# Changing a nanobody against ribosomal protein bS20

The surface this binder covers is a mostly helical patch, with an adjoining loop, on bS20, a protein of the bacterial small ribosomal subunit. All structures and effects described here come from computation, not from experiment.

Target sequence: MPNTKSAKKRARQAEKRRIRNRSIRSYTKTMVKKVIKGVDEGIPREELEARIRDAVKAIDKAVSKGVYHRNEGARRKSRLMAYVNKHYKPGEEAA

Starting nanobody: QVQLVESGGGLVQPGRSLRLSCAASGYTIGGRNSAWYRQAPGKQRELVASIFSGGFTLYADSVKGRFTISRDNGKNTVYLQMNSLKPEDTAVYYCNVDLNEYWGQGTQVTVSS

Co-folded model of the target and the binder:
Amino acid sequence: MPNTKSAKKRARQAEKRRIRNRSIRSYTKTMVKKVIKGVDEGIPREELEARIRDAVKAIDKAVSKGVYHRNEGARRKSRLMAYVNKHYKPGEEAA
Amino acid sequence: QVQLVESGGGLVQPGRSLRLSCAASGYTIGGRNSAWYRQAPGKQRELVASIFSGGFTLYADSVKGRFTISRDNGKNTVYLQMNSLKPEDTAVYYCNVDLNEYWGQGTQVTVSS
Repeated sequence: MPNTKSAKKRARQAEKRRIRNRSIRSYTKTMVKKVIKGVDEGIPREELEARIRDAVKAIDKAVSKGVYHRNEGARRKSRLMAYVNKHYKPGEEAA
Repeated sequence: QVQLVESGGGLVQPGRSLRLSCAASGYTIGGRNSAWYRQAPGKQRELVASIFSGGFTLYADSVKGRFTISRDNGKNTVYLQMNSLKPEDTAVYYCNVDLNEYWGQGTQVTVSS
């Protein structure tokens, strides 16, 4: 009896953790996508730098929460900057 | 006029170190992103390292642990310390400021085997 109740509790907790980790990963991907979209749209450099900072913070938080391994976090940040540097054709001014 | 003057390149033996410098004039580096790129013959230009206004740094996987980007705002200069150089690091290295806005002319680094 105790083993069965403990097993059910552990299964529910594992399921909730899995859902939360997926949500963190999804949020992180969304923040990265905002940078990519800004690059493609040629948004002002100040705004793009702010989006980059937010995406990097999200990646670092995902690493801190154990959603990404440390090496995976570093690789994702490197890929993001590679995209920016290859494709960002600076628009002139924000207005 | 904005000018970026790169220096510190040269011919070195594998395992040795070089320090690249990129001195800016007509533009203040400290509030903006700065980066180093490299381009080997027959390859596309690739990011080596980047440093943001807040001091946050990023590195290509191939150079992590060997190269260090830094910035001296008082000298308006960005550096790339390159340790444990390998023949694969042979390339023209370019300084970039303000997310692709300004580029230097490049400095050659050759690591002879």

Residues are numbered sequentially along each chain, not by an antibody scheme. Every change is made in the binder, and each mutant is compared with the parent, the best design so far. The first parent is the starting nanobody, which has no reliable modelled position on the target.

## Phe52Trp

Phe52, in CDR2, has no established contacts. Does enlarging its ring to tryptophan reduce predicted affinity?

Result: Yes, it reduces it. The mutant cannot be placed reliably either, so contacts offer no explanation.

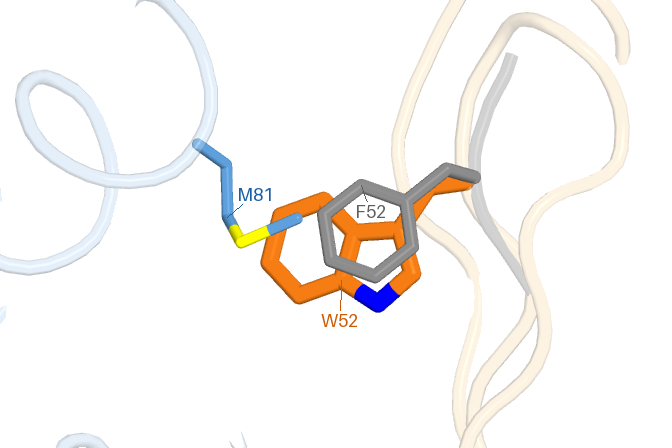
Phe52Trp near target Met81, with the old side chain gray, the new one orange and target residues blue. The close-ups each come from a single predicted structure, whose polar contacts are dashed; a bond that most other predictions lack is treated as absent in the text.

## Leu99Lys

Leu99, in CDR3, has no known partner. With a charged lysine here, is the mutant predicted to bind more weakly or more strongly?

Result: More weakly, it appears. Its position stays uncertain, as does the cause.

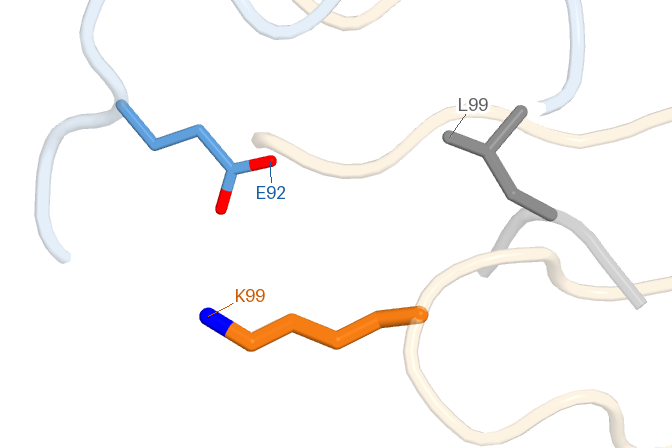
Leu99Lys with target Glu92.

## Asp98Lys

This change reverses the charge of Asp98, a CDR3 residue without defined contacts. What is the predicted effect on binding?

Result: Decline. No dependable pose emerges to show which charges meet.

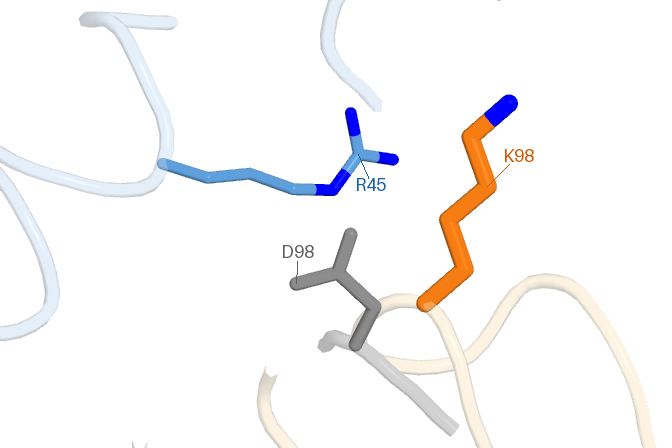
Asp98Lys with target Arg45.

## Phe52Gln

The still unplaced Phe52 ring gives way to a polar amide. Claim: this mutant is predicted to bind better than the parent. Agree or disagree?

Result: Disagree; it is expected to bind worse. There is no trustworthy pose, but neither a larger ring nor an amide improves on phenylalanine.

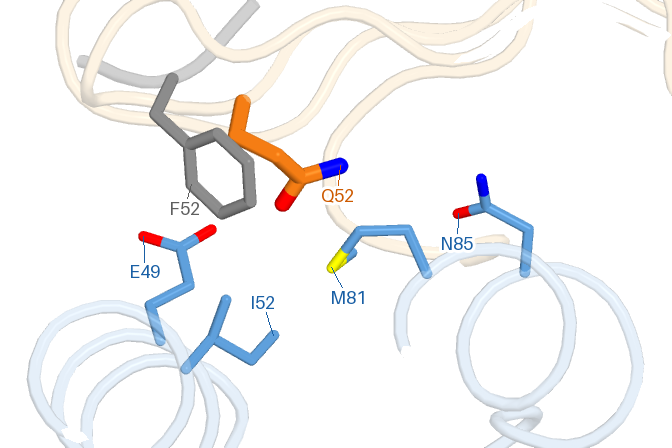
Phe52Gln with target Glu49, Ile52, Met81 and Asn85.

## Ser53His

Ser53, in CDR2, has no assigned partner. Does a bulkier histidine lower modelled affinity?

Result: Yes. The binding position remains unresolved, and the starting nanobody is still the parent.

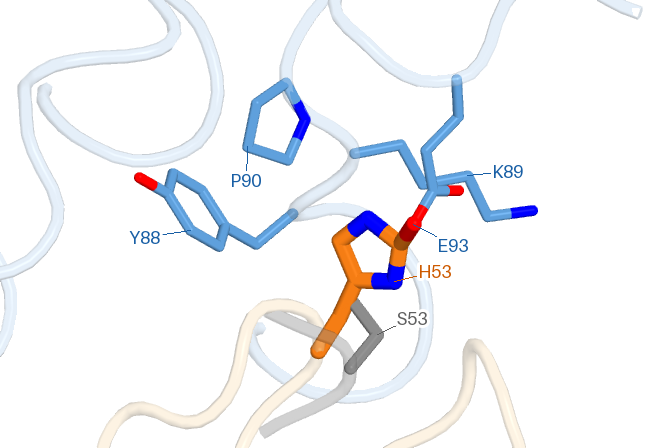
Ser53His with target Tyr88, Lys89, Pro90 and Glu93.

## Tyr27Thr, Asn33Ala and Gly54Gln

Tyr27 and Asn33 in CDR1 shrink, while Gly54 in CDR2 gains a side chain. None has established contacts. Is the mutant a weaker or stronger predicted partner?

Result: Stronger, it appears, and it becomes the parent. The binder now adopts a credible pose. Ala33 and Gln54 only graze target Glu49, and Thr27 makes no consistent contact. The benefit may be indirect, perhaps through loop shape, and no single change can be credited.

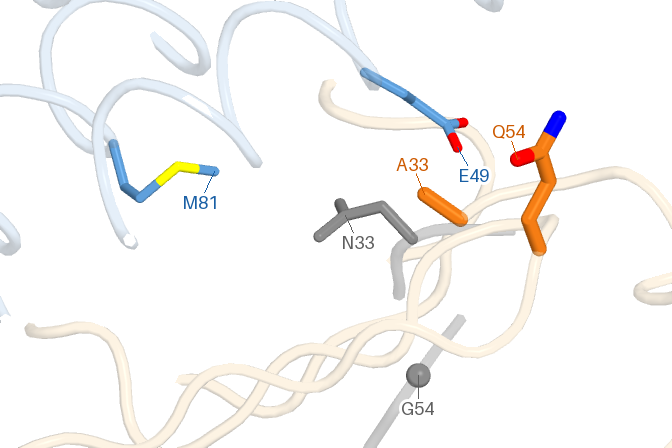
Asn33Ala and Gly54Gln with target Glu49 and Met81.

## Phe56Ser

Phe56, in CDR2, rests against target Arg53 and Val56. What verdict describes the predicted effect of serine here?

Result: Decline. The pose becomes uncertain. Serine probably cannot cover the valine and the arginine's hydrocarbon stem as a broad ring does.

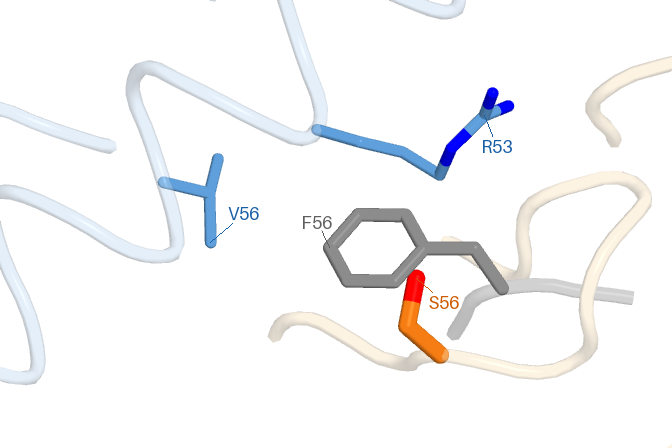
Phe56Ser with target Arg53 and Val56.

## Asn100Gln

Asn100, in CDR3, lies against target Asn85 and hydrogen bonds to the backbone of that residue and Tyr88. Claim: the longer glutamine improves predicted binding. Agree or disagree?

Result: Disagree; the mutant is modelled as worse and has no secure pose. Backbone partners have little freedom to move, so an extra methylene may carry the amide out of register.

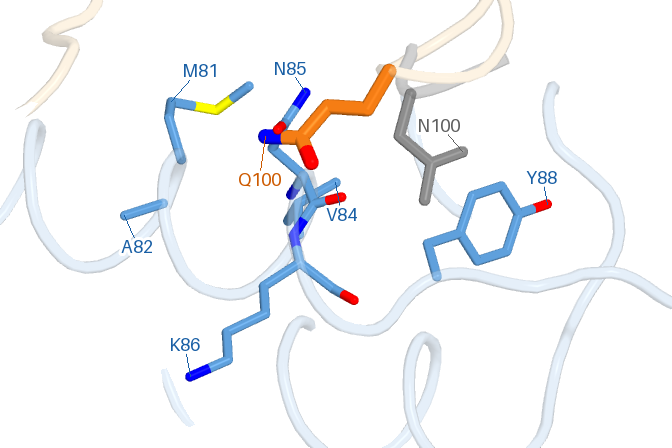
Asn100Gln with target Asn85, Lys86, Tyr88 and neighbors.

## Ala33Thr

Ala33 just brushes target Glu49. Does threonine reduce the expected affinity?

Result: Yes, and the pose is no longer reliable. A branched side chain may suit this spot less well, though so light a contact explains little.

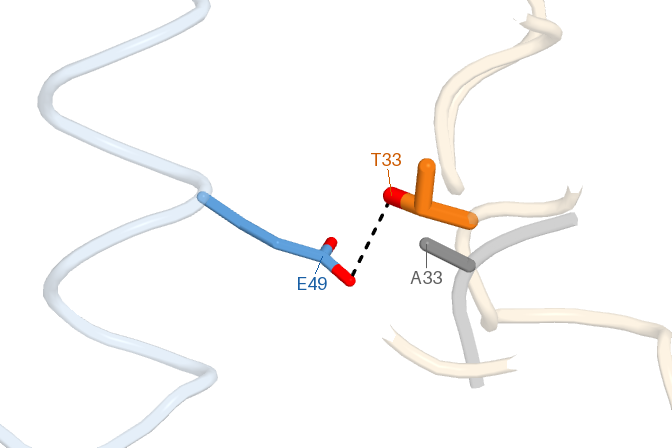
Ala33Thr with target Glu49.

## Phe52Asn

In this parent, Phe52 nestles against target Glu49, Ile52 and Met81. Does asparagine make a weaker or stronger predicted partner?

Result: Far weaker, it appears, with no convincing pose. A small amide is probably a poor match for the nonpolar isoleucine and methionine. With tryptophan and glutamine also losing earlier, both size and nonpolar character seem to matter.

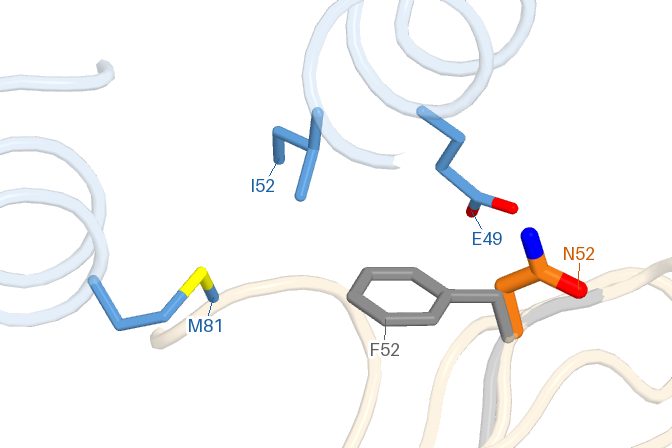
Phe52Asn with target Glu49, Ile52 and Met81.

## Ser53Asp

Ser53 makes hydrogen bonds to target Glu49, including one through the backbone. What does aspartate do to predicted binding?

Result: Decline, and a large one. The binder loses its defined position, plausibly because a hydroxyl donor becomes a carboxylate that repels the glutamate. Histidine's earlier loss suggests that small size matters too.

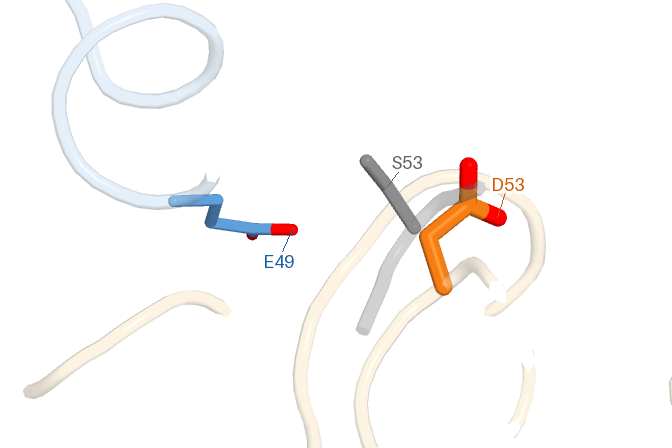
Ser53Asp with target Glu49.

## Asp98Glu

Asp98 sits against target Arg45 and forms a salt bridge with it. Claim: glutamate gives a better predicted binder. Agree or disagree?

Result: Disagree; it is computed to be worse, and its pose is doubtful. The charge is unchanged, so aspartate's shorter reach probably matters.

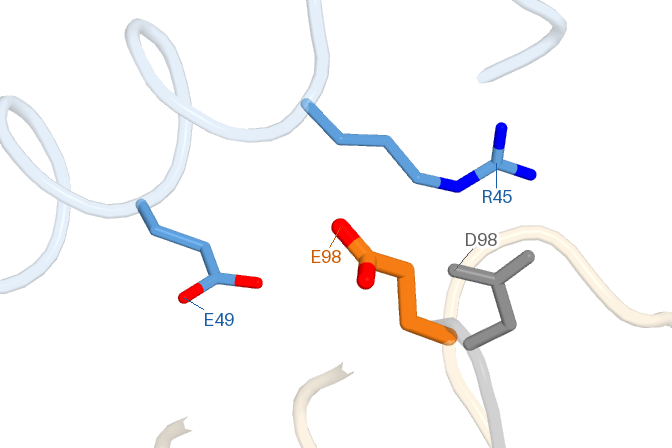
Asp98Glu with target Arg45 and Glu49.

## Asn96Ser

Asn96, at the base of CDR3, makes only glancing contact with target Asn85. Does the smaller serine reduce predicted affinity?

Result: Yes, and the placement becomes unclear. That faint contact does not account for the loss; the asparagine may help support the loop.

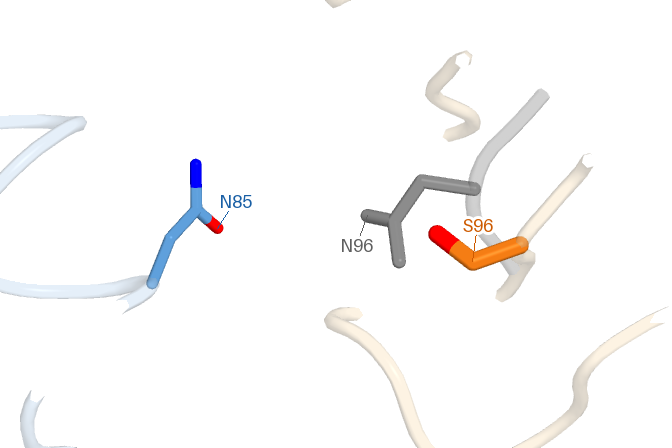
Asn96Ser with target Asn85.

## Glu101Ala

Glu101, in CDR3, forms a salt bridge with target Arg45. Is the alanine mutant a weaker or stronger partner in the model?

Result: Stronger, it appears, and it becomes the parent. Ala101 loses the bridge and merely skims target Pro90, so its contacts do not explain the gain. Binder Asp98 already pairs with Arg45, and a second acid may add little.

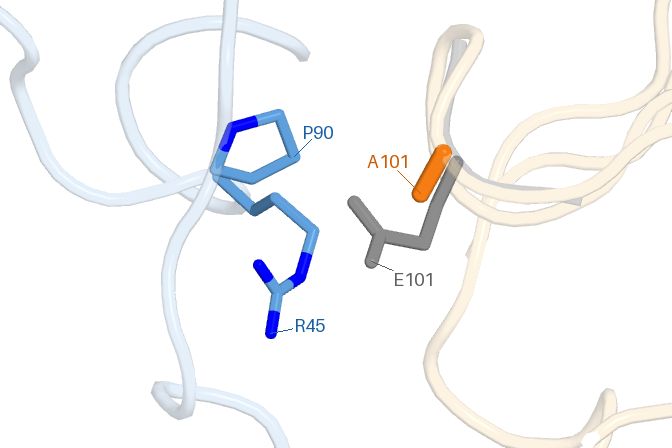
Glu101Ala with target Arg45 and Pro90.

## Ala33Ile, Asp98Gly and Asn100Gln

Ala33 now has a backbone hydrogen bond to target Glu49. Asp98 pairs with target Arg45, and Asn100 bonds to the target backbone at Asn85 and Tyr88. What verdict sums up the predicted effect of changing all three?

Result: Decline. The binder shifts. Ile33 keeps the backbone bond and presses against target Glu49 and Ile52, but Gly98 and Gln100 retain only faint contacts. Binder Arg32 gains a salt bridge to target Glu49, while binder Ser53 loses its backbone bond there. The gains apparently fail to repay the lost polar anchors, though the blame cannot be apportioned.

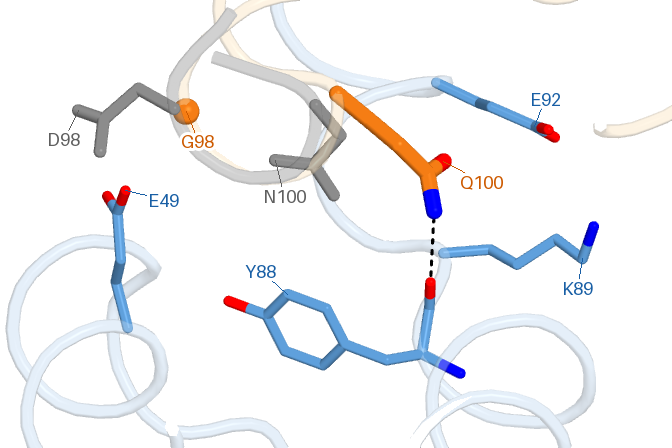
Asn100Gln and Asp98Gly with target Glu49, Tyr88, Lys89 and Glu92.

## Phe56Leu

Phe56 covers target Arg53 and Val56. Claim: leucine, also nonpolar, improves predicted binding. Agree or disagree?

Result: Disagree; the mutant is expected to bind far worse and has no settled pose. Since serine loses too, this site probably needs a flat aromatic face as well as hydrophobicity.

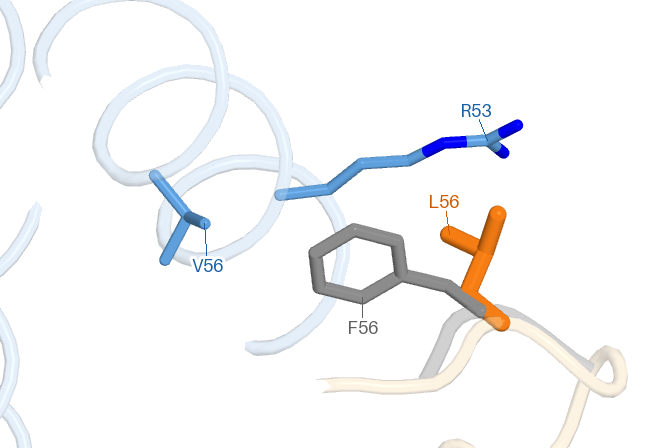
Phe56Leu with target Arg53 and Val56.

## Leu99Phe

Leu99 leans on target Tyr88. Does phenylalanine reduce computed affinity?

Result: No, it raises it, and the mutant becomes the parent. Phe99 contacts target Leu48, Val84, Tyr88 and Pro90 and makes a backbone hydrogen bond to Asn85. Binder Asn100 adds a bond to the backbone of target Lys86, although binder Ala33 loses its bond to Glu49 and binder Leu58 leaves Lys77. The ring seems to fill a nonpolar hollow better than leucine, which also fits lysine's earlier loss.

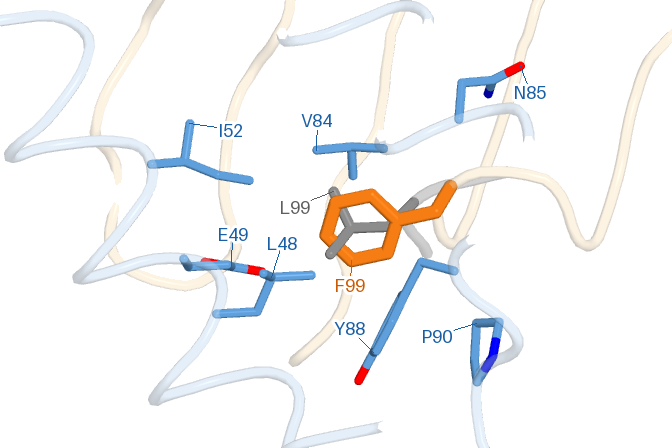
Leu99Phe with target Leu48, Val84, Asn85, Tyr88, Pro90 and neighbors.

## Asp98Pro

Asp98 now touches target Pro90 as well as pairing with Arg45. Does proline make a weaker or stronger predicted partner?

Result: Much weaker, it appears, with no dependable pose. Proline removes the charge and restricts the backbone next to binder Phe99, and either could be costly.

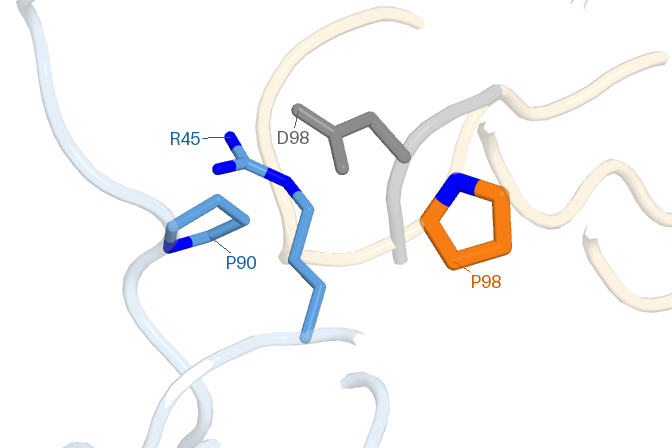
Asp98Pro with target Arg45 and Pro90.

## Ser50Gly, Leu58Thr and Asp98Gly

In CDR2, Ser50 grazes target Met81, and Leu58 lies against target Val56 and Met81. Asp98 contacts target Arg45 and Pro90. How does shrinking all three affect predicted binding?

Result: Decline, by a wide margin. The binder moves. Gly50 still grazes Met81, Thr58 meets target Lys77 and Ser78 and bonds to the backbone of Ala74 and Ser78, and Gly98 has a backbone bond to Arg45 in place of the salt bridge. Binder Phe99 gains contacts, but binder Phe52 leaves target Glu49, Ser53 loses its backbone bond there, and Phe56 leaves target Arg53. Disturbed CDR2 packing and the missing bridge may both contribute; the changes are not tested singly.

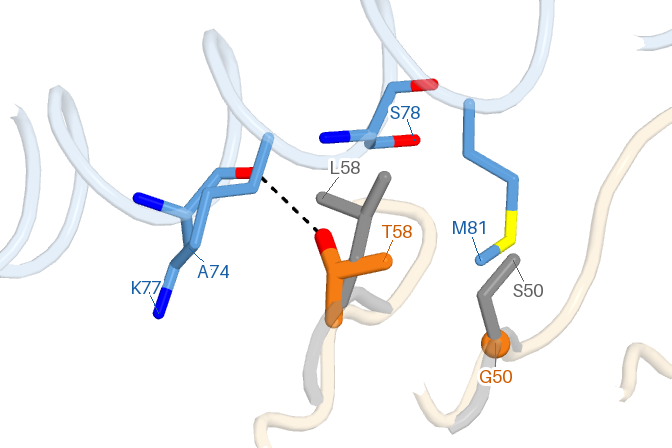
Leu58Thr and Ser50Gly with target Ala74, Lys77, Ser78 and Met81.

## What this target wants

The best design carries Tyr27Thr, Asn33Ala, Gly54Gln, Leu99Phe and Glu101Ala. It is predicted to bind far better than the starting nanobody, with a confidently modelled interface.

Final nanobody: QVQLVESGGGLVQPGRSLRLSCAASGTTIGGRASAWYRQAPGKQRELVASIFSQGFTLYADSVKGRFTISRDNGKNTVYLQMNSLKPEDTAVYYCNVDFNAYWGQGTQVTVSS

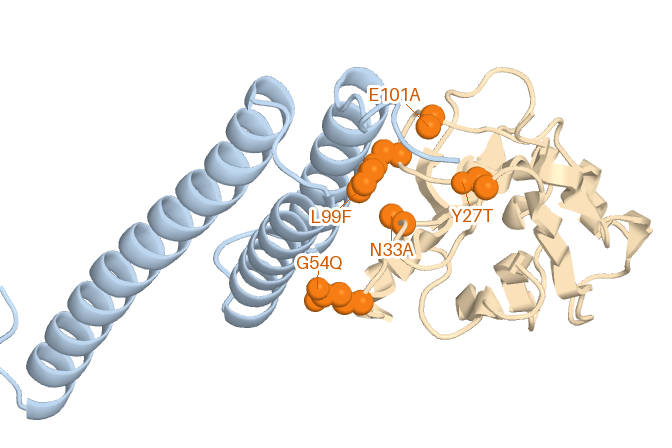
The final complex, with the target pale blue, the binder pale orange and side chains that differ from the start as orange spheres.

The predictions favor phenylalanine at three binder positions: 52 against target Ile52 and Met81, 56 over target Arg53 and Val56, and 99 among target Leu48, Val84, Tyr88 and Pro90. Around these rings they favor short polar side chains: Ser53 for target Glu49, Asp98 for target Arg45, and Asn100 for the target backbone at Asn85, Lys86 and Tyr88. Alanine is preferred at binder positions 33 and 101, and Asn96 is worth keeping, for less clear reasons.

Binder Leu47 and Leu58 also cover target Met81, binder Tyr37 and Trp103 meet target Asn85, and binder Asp61 pairs with target Lys77, though none is tested alone.

The predictions argue against shrinking the three rings, enlarging the one at 52, lengthening the polar anchors, placing an acid at 53 or putting proline at 98. They also caution against valuing every salt bridge equally: the design does better without the one from Glu101, while every mutant that replaces Asp98 does worse.